# A minibinder against a PRELI/MSF1 domain-containing protein

The target was a PRELI/MSF1 domain-containing protein from Trichinellida.

Target sequence: MKVWSSEHTFDHDWETVARAAWRKYPNPLKPEVTGIDIMDRSIGDDKVLRTTRLIRTEWRIPNWATSLIGLKNPSYAQEYSEVDASNRRMVLQSRNLNCRNFVCVEETLNYQPHPKDSSKTLMTQTANVSVYGVPLINYMENMLLSMFSFNAQKGCQAMEWVIRNIKKEYEDLSIKLNSEYAQARRSVDDLVRSLDDFSQSLGSGYEQAARPKR

Starting minibinder sequence: DEYSAYSFLMQLAFNALVRQRGVSSKHLAGFNLFPPDPDDPDEIEVTFILRVRDDDGVEEYRLRKRFPRDVPDDELDDYLRRAFEFFVDLLRRR

Here is the predicted structure of the unmutated complex.
């Protein structure tokens, strides 16, 4: 087992980053993600939105290779998340559900206001990775750590891009509702609804357009 | 992109095949599957690199093949399977 961790500070407030984090996940730059299903969603008495999502992945791995490692295609990851807008906290915890006799990846993402500057957002990310039942376990686990390091850099760049698109969409909507915008108000419920609508819009049509042939 | 999930899963499958075949090499250094050159619009290149550590140092074995970008999936999959078997047999003979 190996542990990887990273921190990043976004020059954006928590609500902006939280919206982007939800939309980034799944990411159009990950064509192997072919579906996301909300398995459970509730708001408790503490006003925390708790969501369990099932993330569907289809790999273009040869069938003879998937048989060697017991990989079911499609494969699934489980994501549990808590969004607490009152305390400006968003936590996502994920794990692969298939192939766990060979590989276990468990990841936690946390988004909170930066302790020293509440106009900024601190993201912390940790991952536990384990490989089993094959030669070169240490090499394979180090390969997973390298993937996390590489993806974290790309992920932060993708997040900044999504943030710019969300702000543009919000500005465009405000212009469209010009006669009504004096009465418009945004809330935690609107944020949550927007995130859920985006997630569902990606689940049905993404797989056909996005498989890289390389 | 040596760090892609595809490459990781193919490396995992190769290591599982080595175990399944009872190959007892104590110095398997790794098996690298590199994606095609993204700057070549008309072809893809698949490269397998096996590094084997023994008493004399590290030996490296390469198998490289270029395909049209529109190569059928079953043709590519069959090549990958044959390449896996080639390297397993190479390891067994050592």
């Amino acid at each position: 087992m190996k542990v990887w961790s990273s921190e990043h500070t976004f020059d954006h407030d928590w609500e902006t980053v939280a919206r982007a984090a939800w939309r980034k996940y799944p990411n159009p730059l990950k064509p192997e993600v072919t579906g996301i299903d909300i398995m459970d969603r509730s708001i408790g008495d503490d006003k925390v939105l708790r969501t369990t999502r099932l993330i569907r992945t289809e790999w273009r791995i040869p069938n003879w290779a998937t048989s060697l490692i017991g990989l079911k295609n499609p494969s699934y990851a489980q994501e549990y998340s808590e969004v607490d807008a009152s305390n400006r906290r968003m936590v996502l915890q994920s794990r692969n559900l298939n192939c766990r006799n060979f590989v276990c990846v468990e990841e936690t993402l946390n988004y909170q206001p930066h302790p020293k500057d509440s106009s900024k957002t601190l993201m912390t990310q940790t991952a536990n990775v384990s490989v089993y039942g094959v030669p070169l376990i240490n090499y394979m686990e180090n390969m997973l750590l390298s993937m996390f390091s590489f993806n974290a850099q790309k992920g932060c760049q993708a997040m900044e891009w999504v943030i710019r698109n969300i702000k543009k969409e919000y500005e465009d909507l405000s212009i469209k509702l010009n006669s009504e915008y004096a009465q418009a108000r945004r809330s935690v419920d609107d944020l949550v609804r927007s995130l859920d609508d985006f997630s569902q819009s990606l689940g049905s049509g993404y797989e056909q357009a996005a498989r890289p042939k390389r | 992109d040596e760090y892609s999930a595809y490459s990781f899963l193919m490396q995992l499958a190769f290591n599982a095949l080595v175990r399944q075949r009872g190959v007892s090499s104590k110095h398997l250094a790794g098996f690298n599957l590199f994606p095609p050159d993204p700057d070549d619009p008309d072809e893809i290149e698949v490269t397998f690199i096996l590094r084997v550590r023994d008493d004399d140092g590290v030996e490296e074995y390469r198998l490289r093949k270029r395909f049209p970008r529109d190569v059928p999936d079953d043709e590519l999959d069959d090549y990958l399977r044959r390449a896996f078997e080639f390297f397993v047999d190479l390891l067994r003979r050592r």

All structures and binding outcomes here were computed, and none was checked by experiment.

## A13→L and L28→N

The first variant, A13→L with L28→N, was predicted to bind far worse than the starting design. In the binder's first helix, A13 had rested against target A65, while the loop residue L28 had met target L136. The variant could not be placed reliably. Crowding at position 13 or a lost nonpolar contact at 28 could each have been responsible.

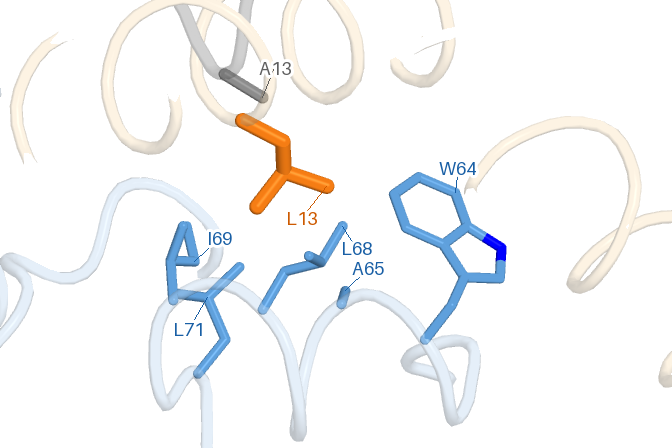
A13→L near target W64, A65, L68 and I69, with the old side chain in gray, the new one in orange and target residues in blue. In every panel, a dashed line is a polar contact in that particular model; the text counts only contacts that most of the models share.

## L9→Y and L80→G

Combining L9→Y with L80→G scored level with the starting design, which remained the current lead. Tyrosine kept the leucine's contacts with target W59, I61 and L71 and also reached I69, suggesting room for a ring. In the second helix, glycine only grazed target W64, which L80 had leaned on. A gain and a loss may have cancelled.

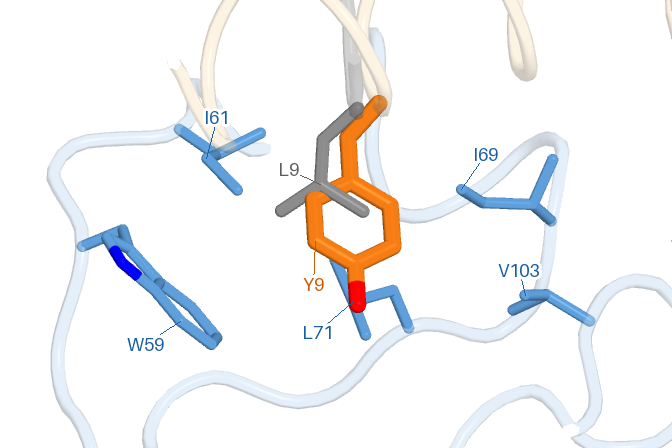
L9→Y among target W59, I61, I69, L71 and V103.

## F84→N

With F84→N alone, the design was expected to be a stronger binder, and it became the current lead. Both residues lay against target W64 from the second helix, so that tryptophan apparently did not need an aromatic partner. Binder Q20 gained contact with target L68, while binder L80 left W64. The smaller side chain may have let the helices settle differently.

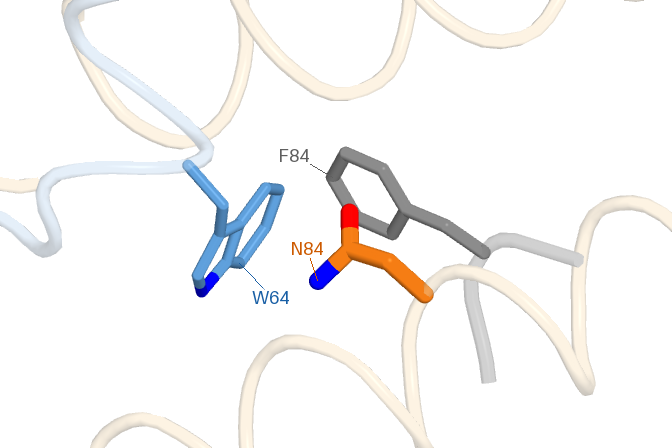
F84→N beside target W64.

## N15→D and R62→F

The variant carrying N15→D and R62→F scored far below the current lead. Binder N15 had donated a hydrogen bond to the backbone of target P135. Aspartate stayed against V134 and P135 but could not donate that bond, and probably put an unwelcome charge on a nonpolar patch. The binder shifted, and its R19 lost target G133. Binder position 62, on a strand, had no persistent target contact either way, though an effect on the fold was possible.

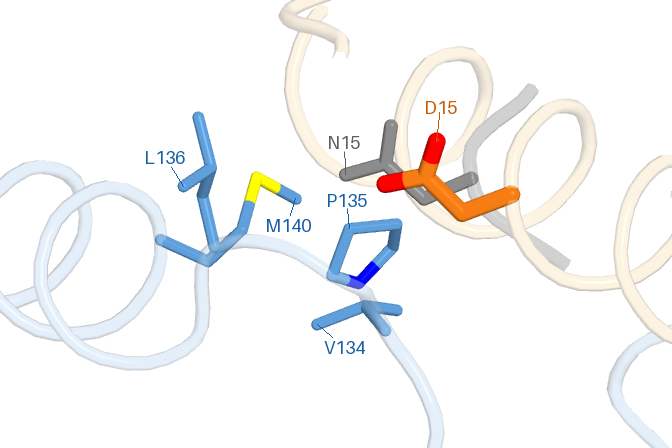
N15→D near target V134, P135, L136 and M140.

## S4→D and D77→E

Predicted binding was much worse with S4→D and D77→E. Binder position 4 only skimmed the target near M147, before and after. D77, in the second helix, had touched target P62 and made a backbone hydrogen bond to W64, and the longer glutamate kept neither. That loss seemed the likelier cause, although the changes were not separated.

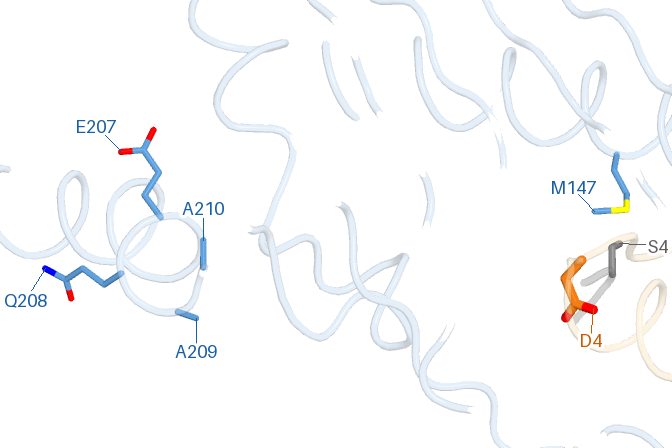
S4→D with target M147 and E207 through A210.

## Y3→N and I49→K

Introducing Y3→N and I49→K left predicted binding essentially unchanged, and neither was kept. In the current lead, neither the binder's N-terminal Y3 nor its strand residue I49 held a lasting contact with the target. Their replacements made none either, consistent with the neutral result.

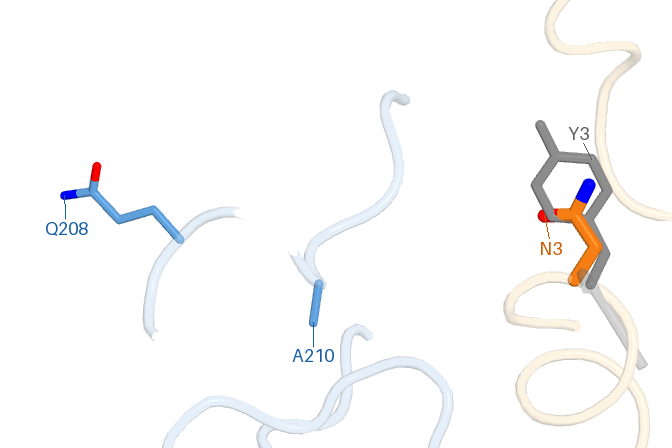
Y3→N near target Q208 and A210.

## Y3→H

On its own, Y3→H was expected to make a much weaker binder. Histidine reached target F150, where tyrosine had had no stable partner. Elsewhere, however, binder D77 lost its backbone hydrogen bond to target W64, and binder Q20 and L80 lost L68 and P62. The new contact may have drawn the binder away from more useful ones.

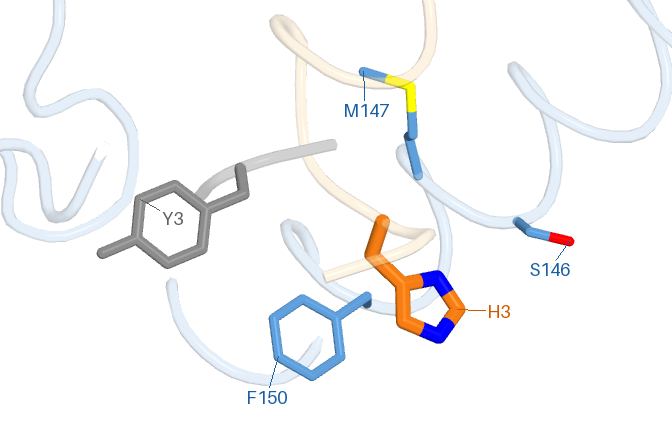
Y3→H near target S146, M147 and F150, with the old binder laid onto the new pose.

## Q11→E and R62→H

Together, Q11→E and R62→H scored well below the current lead. From the first helix, glutamate retained the glutamine's contacts with target M140 and M143 and added a hydrogen bond to Y139, but binder N15 lost its bond to the P135 backbone. A charge beside the methionines may have cost more than the new bond returned. Binder position 62 again made no lasting target contact.

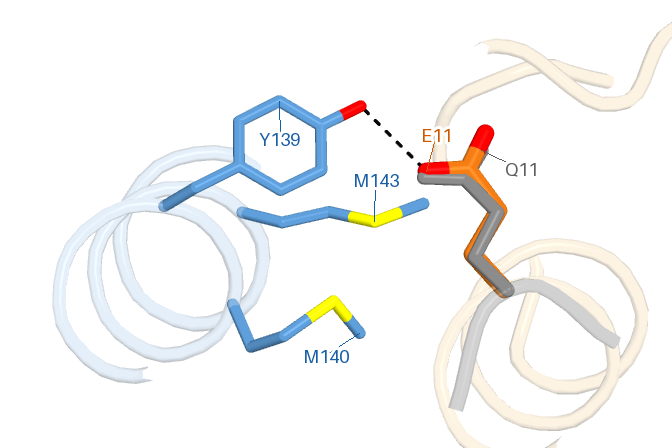
Q11→E beside target Y139, M140 and M143.

## Y6→F and A13→I

The pair Y6→F and A13→I was predicted to bind far worse. Binder Y6 had lain along target R60 and I61, and the variant gave no trustworthy complex to inspect. Phenylalanine removed only a hydroxyl, whereas isoleucine put a branched side chain where alanine had met target A65. Crowding there seemed the more plausible explanation.

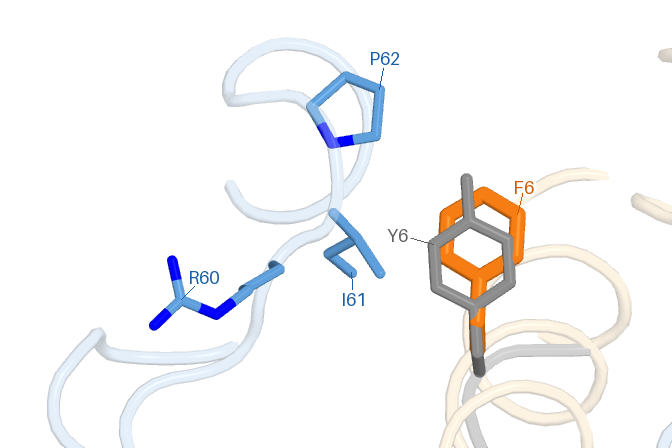
Y6→F near target R60, I61 and P62, with the variant laid onto the earlier design's pose.

## E2→Y and N84→R

A much weaker binder was also expected from E2→Y with N84→R. Binder E2 had had no regular target partner, while N84 had sat against target W64. A long, charged arginine may have fitted poorly there, but without a dependable binding arrangement the contacts could not explain the result.

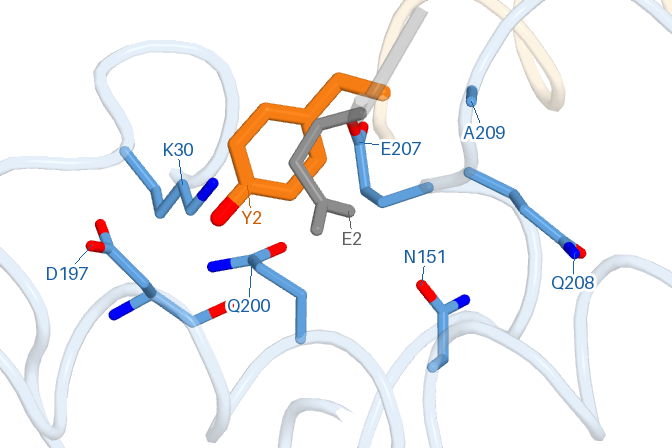
E2→Y near target K30, N151, D197, Q200 and E207 through A209, with the variant laid onto the earlier design's pose.

## N15→L and R19→M

The variant with N15→L and R19→M was predicted to bind better and became the current lead, retaining N84. Leucine gave up the hydrogen bond to the target P135 backbone but kept V134 and P135 and added L136 and M140. Methionine traded the arginine's hydrogen bond to the G133 backbone for contact with P135. This target loop seemed to favor nonpolar cover from the first helix, though neither change could be credited alone.

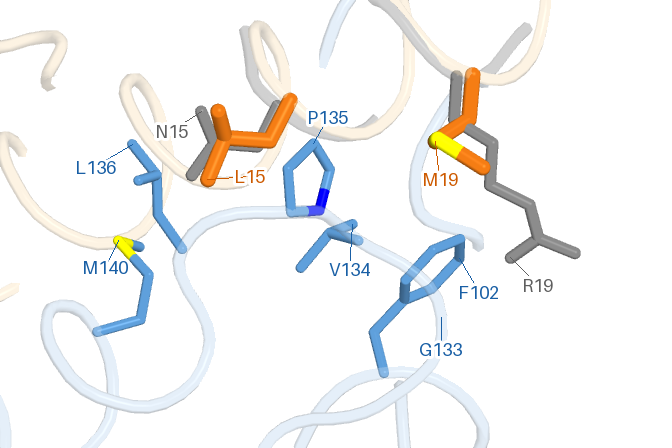
N15→L and R19→M with target F102, G133 through L136, and M140.

## Y6→E

The single change Y6→E scored far below the new lead. Glutamate still touched target R60 and I61 and even hydrogen-bonded to the R60 backbone. Contacts rearranged further along, with binder A16 and Q20 both losing target L68. A carboxylate was probably a poor substitute for the broad ring against I61, despite the neighboring arginine.

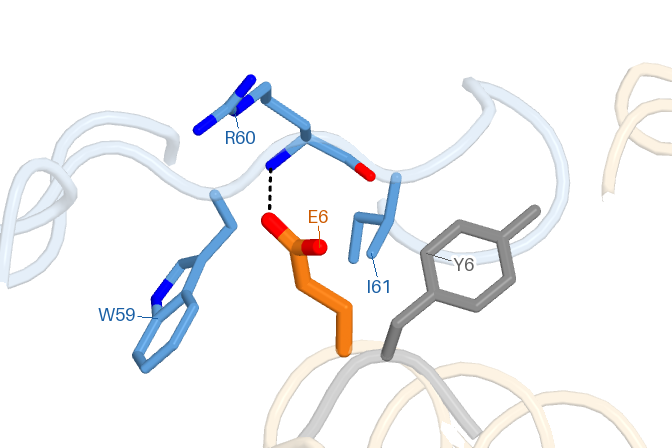
Y6→E beside target W59, R60 and I61.

## L80→G

Tested alone, L80→G was predicted to bind much worse. In the current lead, binder L80 rested on target P62, whereas glycine merely brushed W64. Removing the side chain lost that contact and may have loosened the second helix. The same change had been tolerated earlier, but alongside L9→Y and in a design where L80 met W64.

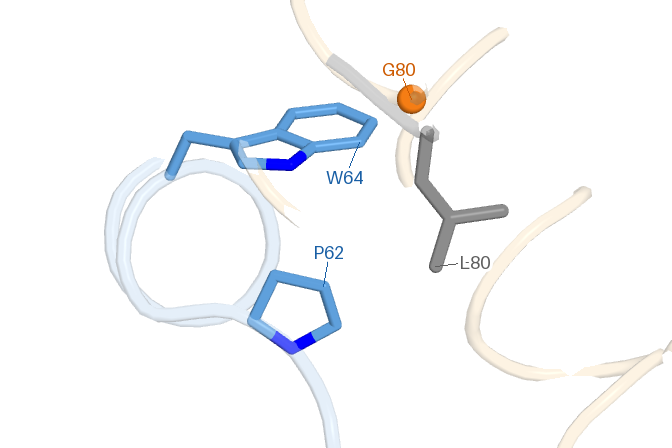
L80→G near target P62 and W64.

## F31→S and R81→E

With F31→S and R81→E, the design fell far below the current lead in score. The binder's strand residue F31 had lightly touched target L136 and Y139, and R81 had lain against W64. No credible complex emerged. Arginine can suit a tryptophan face better than glutamate does, but losing the phenylalanine could also have disturbed the binder's fold.

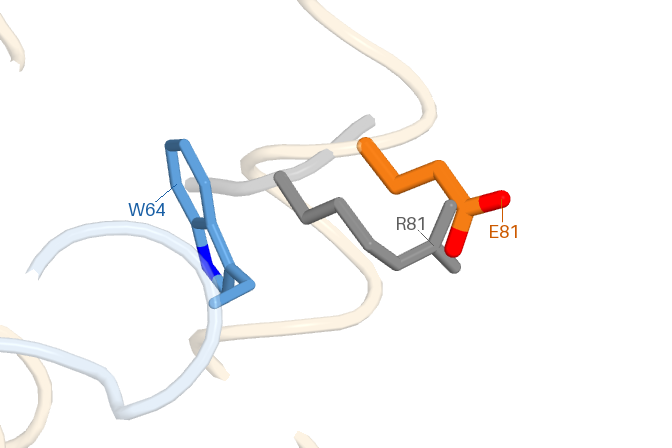
R81→E beside target W64, with the variant laid onto the earlier design's pose.

## Y6→F and L12→E

Pairing Y6→F with L12→E gave a far weaker predicted binder. Its position on the target was uncertain. Binder L12 had nestled among target I69, F102, V134 and M140, where burying a carboxylate would be costly. That looked more damaging than trimming the hydroxyl of binder Y6 beside target R60 and I61, although Y6→F was never tested alone.

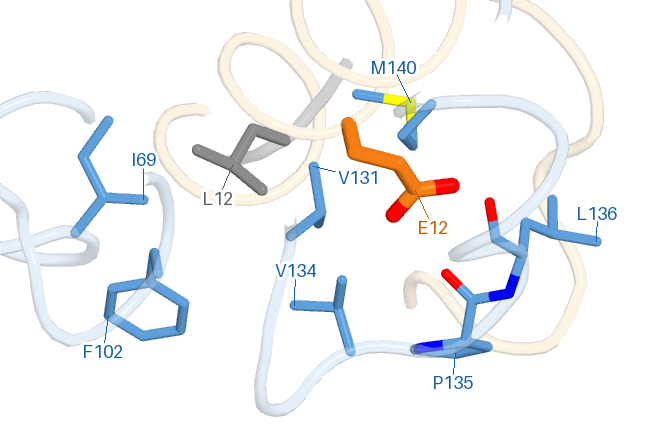
L12→E among target I69, F102, V131, V134 and M140, with the variant laid onto the earlier design's pose.

## Q11→R and R81→E

The changes Q11→R and R81→E were together predicted to bind much worse. Like glutamate before it, arginine at binder position 11 stayed against target M140 and M143 and hydrogen-bonded to Y139, while binder N32 lost its own bond to that tyrosine. E81 failed to hold target W64, and binder D77 lost P62. Either a charge at 11 or the second helix's weakened grip could have accounted for the drop.

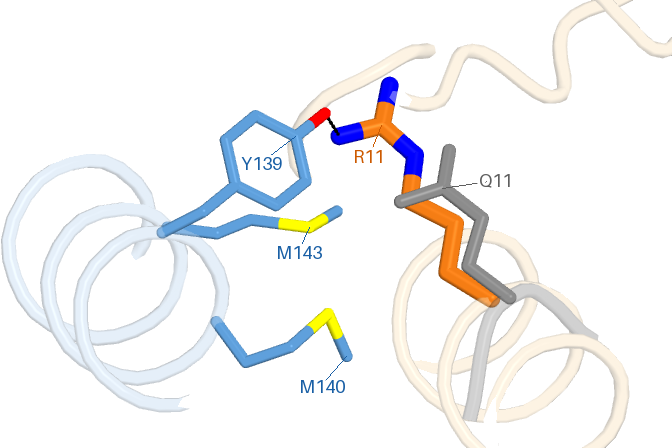
Q11→R beside target Y139, M140 and M143.

## S4→D and A13→L

Combining S4→D with A13→L scored far below the current lead. Binder S4 had only glanced against target M143 and M147, while A13 had sat against A65. As with every enlargement of position 13, the complex could not be modelled with confidence. This suggested a tight fit at the target helix, though S4→D had also appeared in an earlier low-scoring variant.

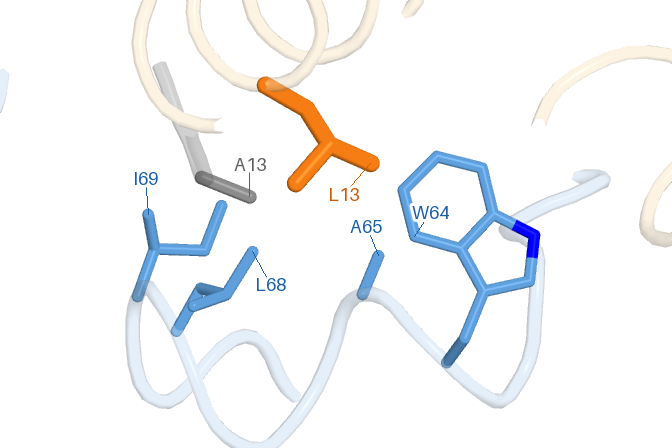
A13→L near target W64, A65, L68 and I69.

## Y3→H and P35→E

The variant with Y3→H and P35→E was predicted to bind about as well as the current lead and was not adopted. Binder Y3 now contacted target M143 and S146, whereas histidine only skirted S146 and M147. Loop position 35 had no consistent target contact either way. The contacts did not make clear why Y3→H was tolerated here, in a different lead and with a partner change.

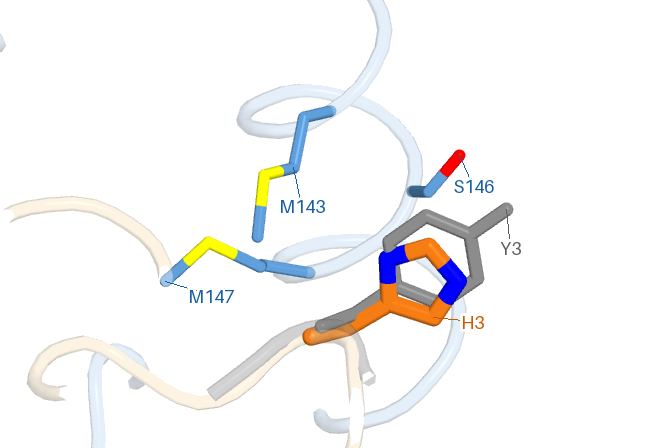
Y3→H near target M143, S146 and M147.

## The final design

The best design carried F84→N, N15→L and R19→M. It was predicted to bind far better than the starting design, with a confidently modelled interface.

Final sequence: DEYSAYSFLMQLAFLALVMQRGVSSKHLAGFNLFPPDPDDPDEIEVTFILRVRDDDGVEEYRLRKRFPRDVPDDELDDYLRRANEFFVDLLRRR

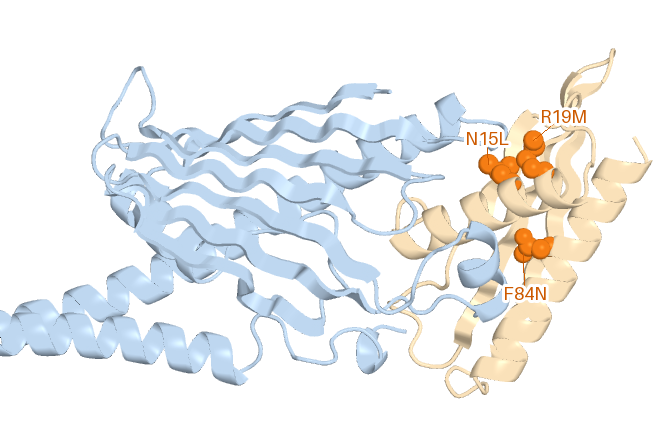
The whole final complex, with the target in pale blue, the binder in pale orange and side chains that differ from the start as orange spheres.

## What this target wants from a binder

The predictions favored a first helix with a largely nonpolar face. Binder F8 met target V103, M140, M143, L144 and M147, while L9 met W59, I61 and L71, and L12 sat among I69, F102, V134 and M140. Tyrosine at binder position 6 suited target R60 and I61, and alanine at 13 seemed to suit the tight spot at A65. Against the target loop around P135, the nonpolar pair L15 and M19 was preferred to hydrogen-bonding side chains.

The second helix held target P62 and W64 through D77, L80, R81 and N84, with asparagine favored over phenylalanine at 84. Binder D73 formed salt bridges with target R60 and R214, though its contribution was untested.

The clearest changes to avoid were glutamate at binder position 6 and, in the final design, glycine at 80, while histidine at 3 depended on context. Paired changes argued more tentatively against bulk at 13, charge at 11, 12 or 15, and glutamate at 77 or 81. Added hydrogen bonds did not improve predicted binding in the variants that put a charge on the helix's nonpolar face.